# Side-chain changes in a minibinder against a DUF3795 domain-containing protein

The target was a DUF3795 domain-containing protein, and the sequence used may represent a single domain of it. Its binding site combined short helical segments with loops, including one near the C-terminus. The binder was a helical minibinder of 63 residues. All structures and outcomes here are predictions, with no affinity measurements behind them.

Target sequence: MTTEYPIKKYPTVACCGLDCGLCPMYYTKGPSKCPGCCGPNFINKHPSCSIITCCVKKSNFETCAECSEFPCSKINKWDKYDSFISHKVSLSNLEIIKEEGIEQFLTQQKRRIELLELMLEEFNEGRSKSFFCIATALLPIDDLEKGLKESKRQIKEEKIDAKDLKAKSKVLKDNLTKLANFKSIELKLKRK

Starting binder sequence: MSRKEELKELLEFAYENEIIDDDIYDFLKKYLDEVGEDELSESEFQEIYIFLKLKIDDYLAKQ

Here is the predicted structure of the unmutated complex.
């Protein structure tokens, strides 16, 4: 029996709608790096998943948005509680894919990934990766851009050293948190 | 040692050695403190165990 799933075309979005391209494990250096849903060697990085079995192995779909039964009971129960990435937007991601196509979804996700990579490169003091992953998954793109713009302005105004990652991280995290609070979006993972 | 206790030991080791960040620690700590041993399903155990174990193994390989 093979232990591998077929490789998906777009591993940055899971069969179940999770934003694997915004997951802390996707941005891990080293052997524990997750390749995304059904990416290369995925089975060695992730527990088995009945949604992948149904979606990819049995149906040969890229995501559950292609299924005529969507949203089925299995998918509705799946996004109830967070794991190491937020599950809150999984169902709405699949709805966007179904209604607008996967290319439109990937275009907006690419922008979120670009913003996350910038945050990890320029604002991560070494302990904020999960926070930035959560923020880029849950906040509207316009708010992410506003938070970054205001943070860069504030860093320049206060003459914060470009190498002071602790201070830069705090500025960006505070600004993203303010924007999230204004929208009543909680930037925390929850299992309930 | 119970499964819940095993996960808690892995969690504390990972946090003490800066293998995971504060948000992940707070999330898992709260969950493991609140979940009952009988409420921790096999799939939930494997999800958390594989996450922690893989990251710890990476760390130990670099020593």

Helix 1 of the binder and the following loop approached target Arg127 and Ser130. Helix 2 lay against target Phe84 and Leu189 to Arg191, while helix 3 ran from Phe84 past Met25 to Ser32. Each candidate was built on, and compared with, the current lead, initially the starting design. All changes refer to the binder.

## Helix 3 and the loop after helix 1

The first candidate carried D58L, late in helix 3. Binder Asp58 had packed on target Pro31 and Ser32, hydrogen bonding to both the side chain and backbone of the serine. D58L was predicted to be strongly unfavorable for binding and was not kept. No reliable bound arrangement emerged. Leucine cannot form side-chain hydrogen bonds, so it probably removed a polar anchor on this loop.

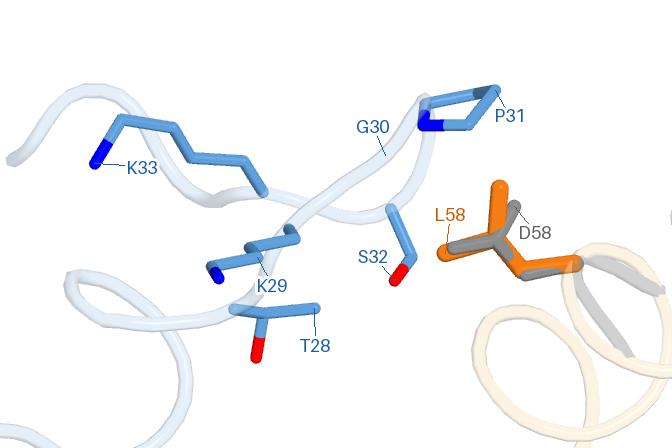
D58L overlaid on the earlier design's pose beside target Thr28 to Lys33, with the old side chain gray, the new one orange and target residues blue. Here and below, any dashes link polar atoms that lie close in one sampled model; the text goes by what most predictions agree on, which may be fewer bonds.

E18K reversed a charge in the loop after helix 1, where binder Glu18 had only grazed target Arg127. Here the change sharply lowered predicted binding and was discarded. The model could not place the binder with confidence. Repulsion between lysine and the arginine is plausible, although so faint an original contact does not explain the size of the loss.

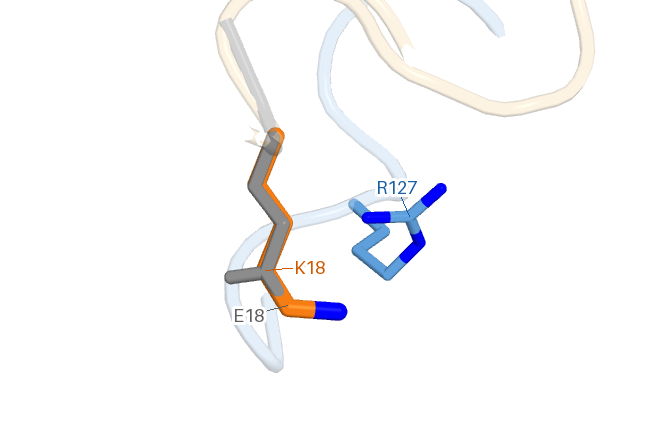
E18K overlaid on the earlier design's pose, with target Arg127.

K55Q altered helix 3, where binder Lys55 had packed on target Met25, hydrogen bonded to Thr28 and sat near the like charge of Lys129. The change merited attention because it greatly improved predicted binding, and this candidate became the current lead. Gln55 kept the Met25 packing but lost the Thr28 bond. Binder Asp21 gained a hydrogen bond to the backbone of target Lys129, and binder Leu54 now packed on target Ser32. Relief of charge repulsion probably outweighed the lost bond.

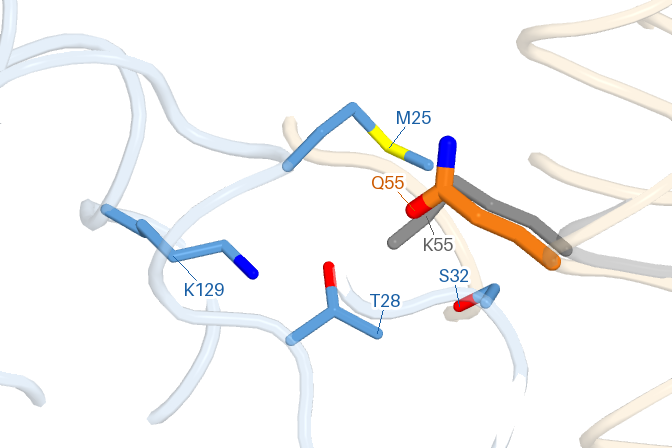
K55Q with target Met25, Thr28, Ser32 and Lys129.

D58R replaced the aspartate that bonded to target Ser32 and packed on Pro31. The binder bearing it was predicted to stick far worse than the current lead and was dropped. Its position on the target was again uncertain. Arginine is polar, but it is long and donates hydrogen bonds, so it probably could not stand in for a short acceptor.

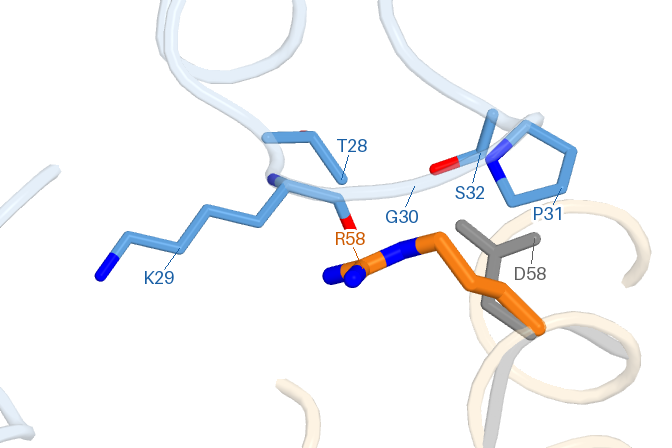
D58R overlaid on the earlier design's pose, with target Thr28 to Ser32.

The next candidate combined E47D and L54P in helix 3. Binder Glu47 had packed on target Phe84 and formed a salt bridge with Arg191, while binder Leu54 had packed on target Ser32 and Lys45. This variant probably bound much worse, according to the model, and was set aside. Asp47 lost the bridge and only brushed Phe84, and Pro54 scarcely reached Ser32. Proline lacks the backbone NH that a helix needs and was a likely cause, but the changes were not separated.

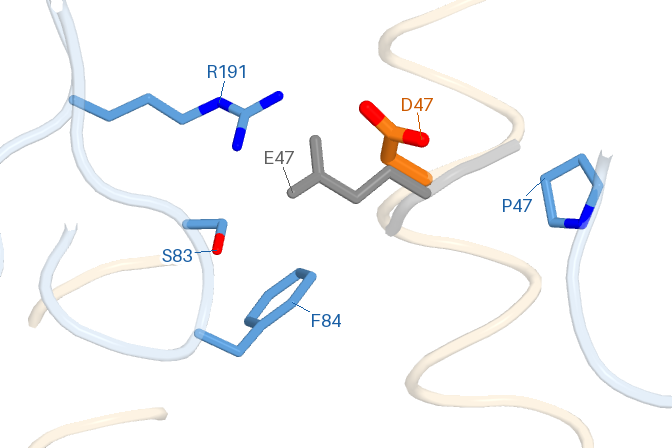
E47D with target Pro47, Ser83, Phe84 and Arg191.

## The surface around target Phe84 and the Ser32 loop

F27Y and E34K were introduced together in helix 2. Binder Phe27 had packed on target Ser83, Leu189, Lys190 and Arg191, whereas binder Glu34 had made only glancing contact with target Lys192. The pair was predicted to be favorable for binding, and both changes entered the current lead. Tyr27 retained the packing, added Phe84, and hydrogen bonded to Arg191 and the backbones of Asp82 and Ser83. Lys34 had no persistent partner, and binder Asp21 lost its bond to target Lys129. The added hydroxyl offered the likelier explanation, supplying polar contacts without sacrificing the ring, though neither change was tested alone.

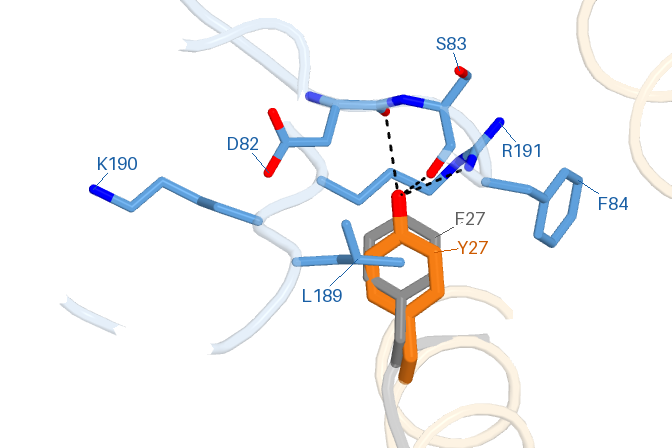
F27Y with target Asp82, Ser83, Phe84 and Leu189 to Arg191.

I24M lay earlier in helix 2, where binder Ile24 had packed on target Ser130. Here the change raised predicted binding and was carried forward. Met24 packed on target Phe84, which binder Tyr27 no longer did. Binder Asp21 also picked up packing on target Ser130, and binder Gln55 on target Thr28. The flexible, unbranched methionine probably fitted against the aromatic ring more easily than isoleucine.

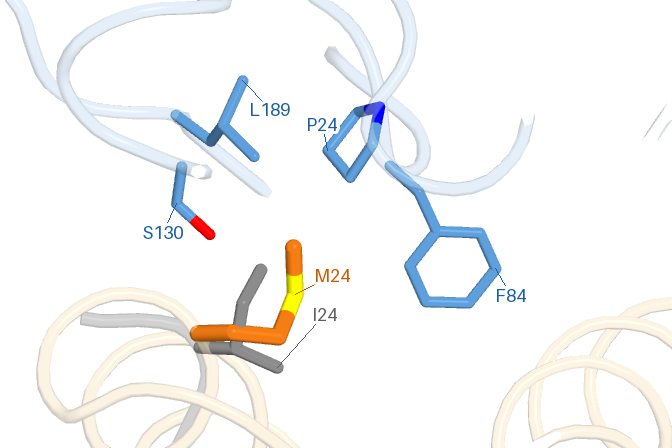
I24M with target Pro24, Phe84, Ser130 and Leu189.

E47H and D58H replaced acidic residues in helix 3. Binder Glu47 had contacted target Phe84 and Arg191, and binder Asp58 had packed on target Gly30 and Ser32 while hydrogen bonding to the latter. The pair was notable because it severely impaired predicted binding, and it was rejected. His47 packed on target Pro47 and Phe84, and His58 on Pro31. The Ser32 bonds vanished, as did the salt bridges from binder positions 44 and 47 to target Arg191. The earlier results at position 58 suggested that losing the aspartate contributed.

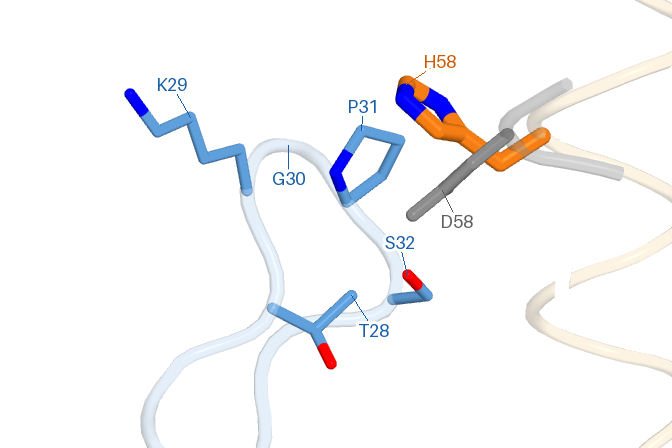
D58H with target Thr28 to Ser32.

M24Y put an aromatic ring where binder Met24 had packed on target Phe84. The binder bearing it was expected to stick worse than the current lead, so methionine stayed. Tyr24 packed on target Pro24, Phe84, Ser130 and Leu189 and hydrogen bonded to the Phe84 backbone. However, binder Asp21 lost its packing and backbone bond with target Ser130, and binder Glu44 lost its bridge to target Arg191. The rigid ring may have won its contacts by displacing others.

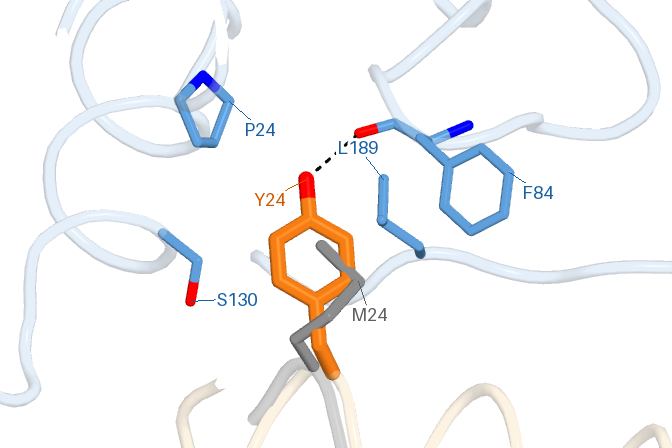
M24Y with target Pro24, Phe84, Ser130 and Leu189.

## The regions near target Arg127 and Arg191

I20W enlarged a residue in the loop before helix 2, where binder Ile20 had hydrogen bonded through its backbone to target Arg127. The I20W variant probably bound far worse, by prediction, and was not retained. No dependable complex was obtained. A backbone bond need not depend on the side chain, so the contacts left this unexplained, although tryptophan may have distorted the binder's own loop.

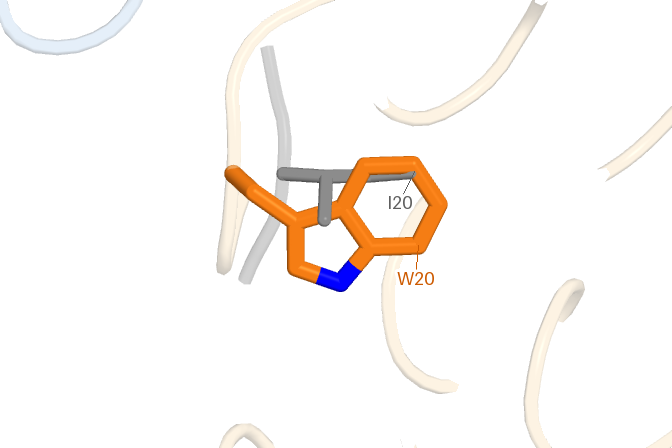
I20W, with no target residue close enough to be drawn.

K34R altered the helix 2 lysine, which in the current lead only skimmed target Lys192. The change was predicted to be neutral for binding and was not adopted. Arg34 hydrogen bonded to the backbones of target Arg191 and Lys192. Such bonds at a probably mobile chain end may be worth little.

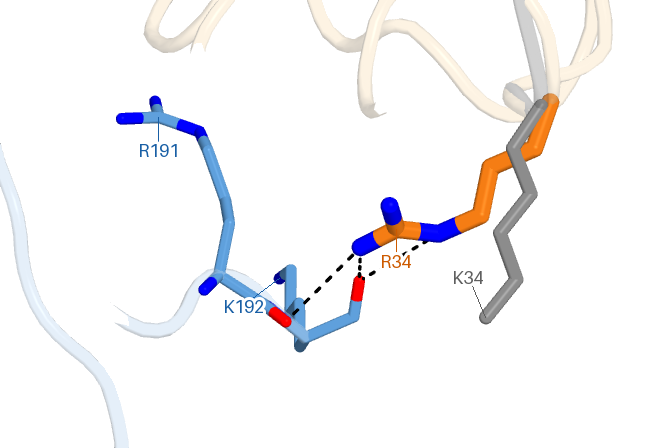
K34R with target Arg191 and Lys192.

E47A removed the glutamate that packed on target Phe84 and formed a salt bridge with Arg191. Here predicted binding held steady, and the current lead was unchanged. Ala47 had only marginal contact with target Pro47 and Phe84. The bridge thus appeared dispensable, perhaps because binder Glu44 also paired with Arg191. This pointed toward L54P and D58H in the earlier paired losses, without proving aspartate or histidine harmless at position 47.

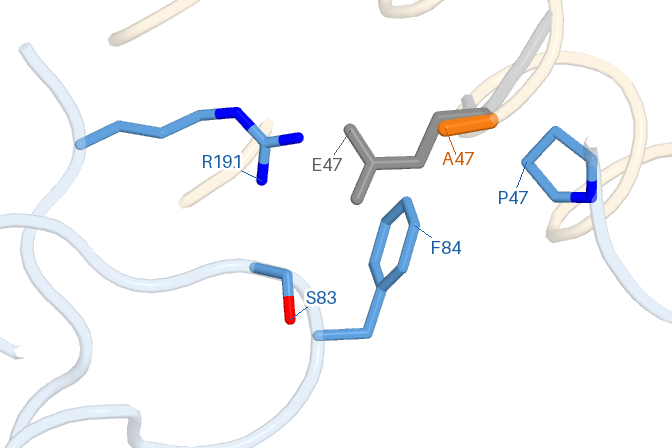
E47A with target Pro47, Ser83, Phe84 and Arg191.

D21S and D23M lay around the start of helix 2. Binder Asp21 had packed on target Arg127 and Ser130 and hydrogen bonded to that serine's side chain and backbone, while binder Asp23 had lightly touched target Ser130 and Phe131. The pair was informative because it hardly moved predicted binding, and it was not kept. Ser21 packed on Arg127 and Ser128 and still bonded to Ser130, though not to its backbone. Met23 packed on Ser130, Phe131 and Ile134, and binder Tyr15 gained hydrogen bonds to Arg127. These gains may have been offset by the lost backbone bond and the loss of binder Ile50 packing on target Pro47.

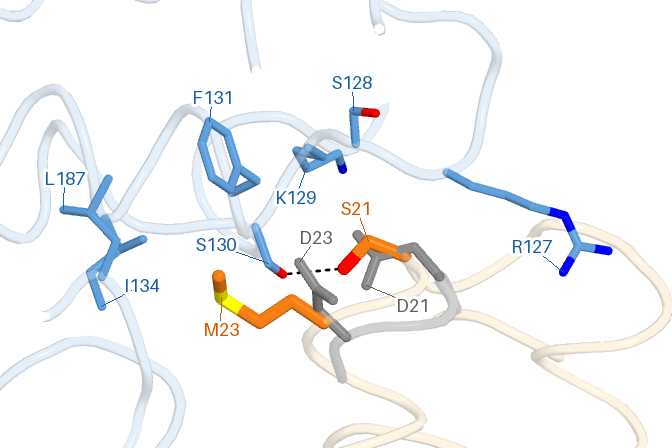
D21S and D23M with target Arg127 to Phe131, Ile134 and Leu187.

Y15H changed a helix 1 tyrosine that, in the current lead, only brushed target Arg127. The binder bearing it was predicted to stick about as well as the current lead, which stayed in place. His15 made no lasting target contact, and binder Glu44 switched its salt bridge from target Arg191 to Lys192. The tyrosine had apparently contributed little.

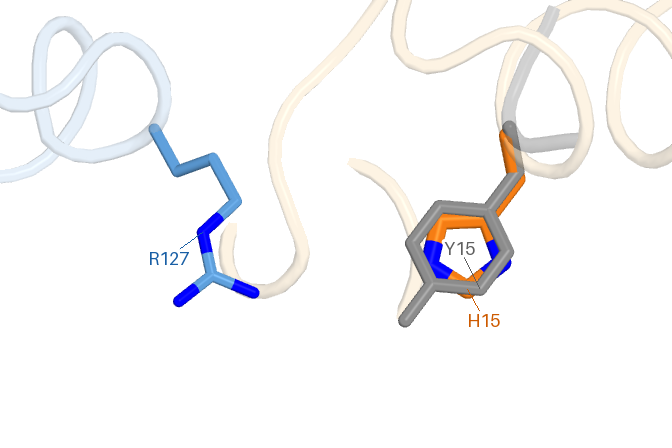
Y15H with target Arg127.

Y27A was combined with I48Y in helix 3. Binder Tyr27 had bonded to the backbones of target Asp82 and Ser83 and packed on Ser83 and Leu189 to Arg191, while binder Ile48 had packed on target Phe84. In the model this variant probably bound much worse, and it was discarded. Ala27 scarcely reached Leu189 and Arg191. Tyr48 kept the Phe84 packing and both packed on and hydrogen bonded to Arg191. Removing the well-connected Tyr27 was the likelier cause, although crowding by Tyr48 could not be excluded.

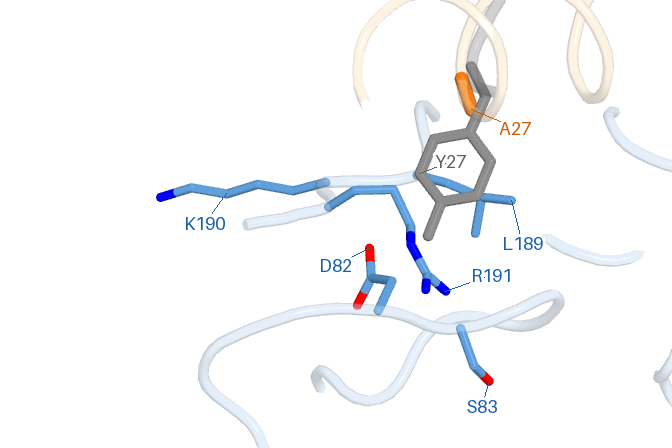
Y27A with target Asp82, Ser83 and Leu189 to Arg191.

Y31H replaced a helix 2 tyrosine that had packed on target Arg191. The change was computed to be neutral for binding and was not carried forward. His31 packed on the same arginine, suggesting that either flat ring sufficed.

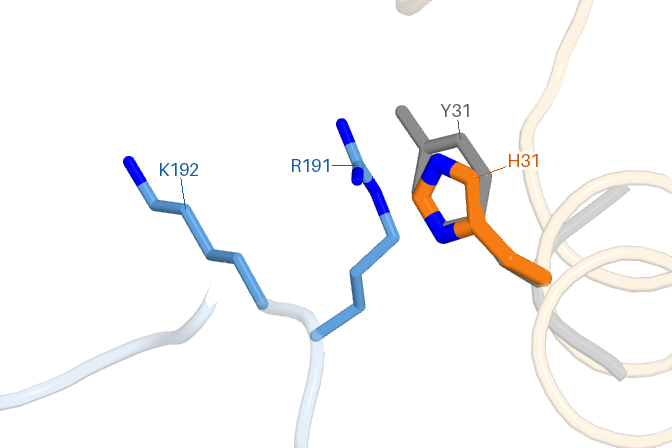
Y31H with target Arg191 and Lys192.

## What the target asks of a binder

The best design overall carried I24M, F27Y, E34K and K55Q. It was predicted to bind far better than the starting design, with a confidently modelled interface.

Final binder sequence: MSRKEELKELLEFAYENEIIDDDMYDYLKKYLDKVGEDELSESEFQEIYIFLKLQIDDYLAKQ

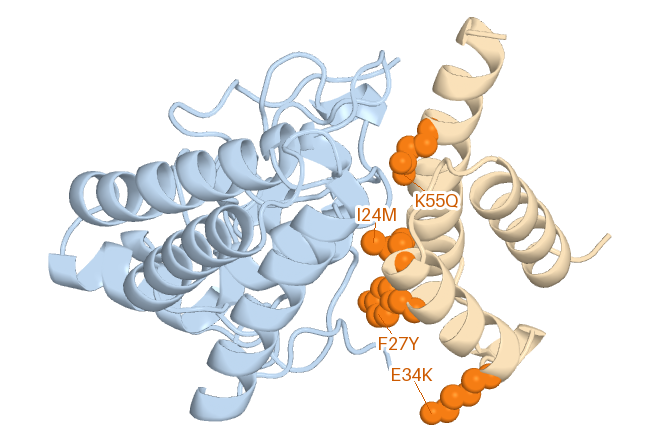
The whole final complex, with the target pale blue, the binder pale orange and side chains that differ from the start shown as orange spheres.

The predictions favored a hydrophobic cluster around target Phe84, formed by binder Met24, Leu28, Ile48 and Phe51, although only position 24 was varied alone. There, flexible methionine outperformed both isoleucine and tyrosine. They also favored polar groups matched to the target's loops: Asp58 against target Ser32 and, on evidence from paired changes, Tyr27 reaching the backbones of target Asp82 and Ser83. Near target Lys129, neutral Gln55 was strongly preferred to lysine.

Binder positions 15, 31, 34 and 47 tolerated the single changes tried, as did 21 and 23 when changed together, and extra contacts alone did not ensure better predicted binding. The predictions argued against replacing Asp58, placing lysine at 18 or 55 near the target's basic residues, and putting tryptophan at 20. Less directly, they disfavored proline at 54 and loss of the ring at 27.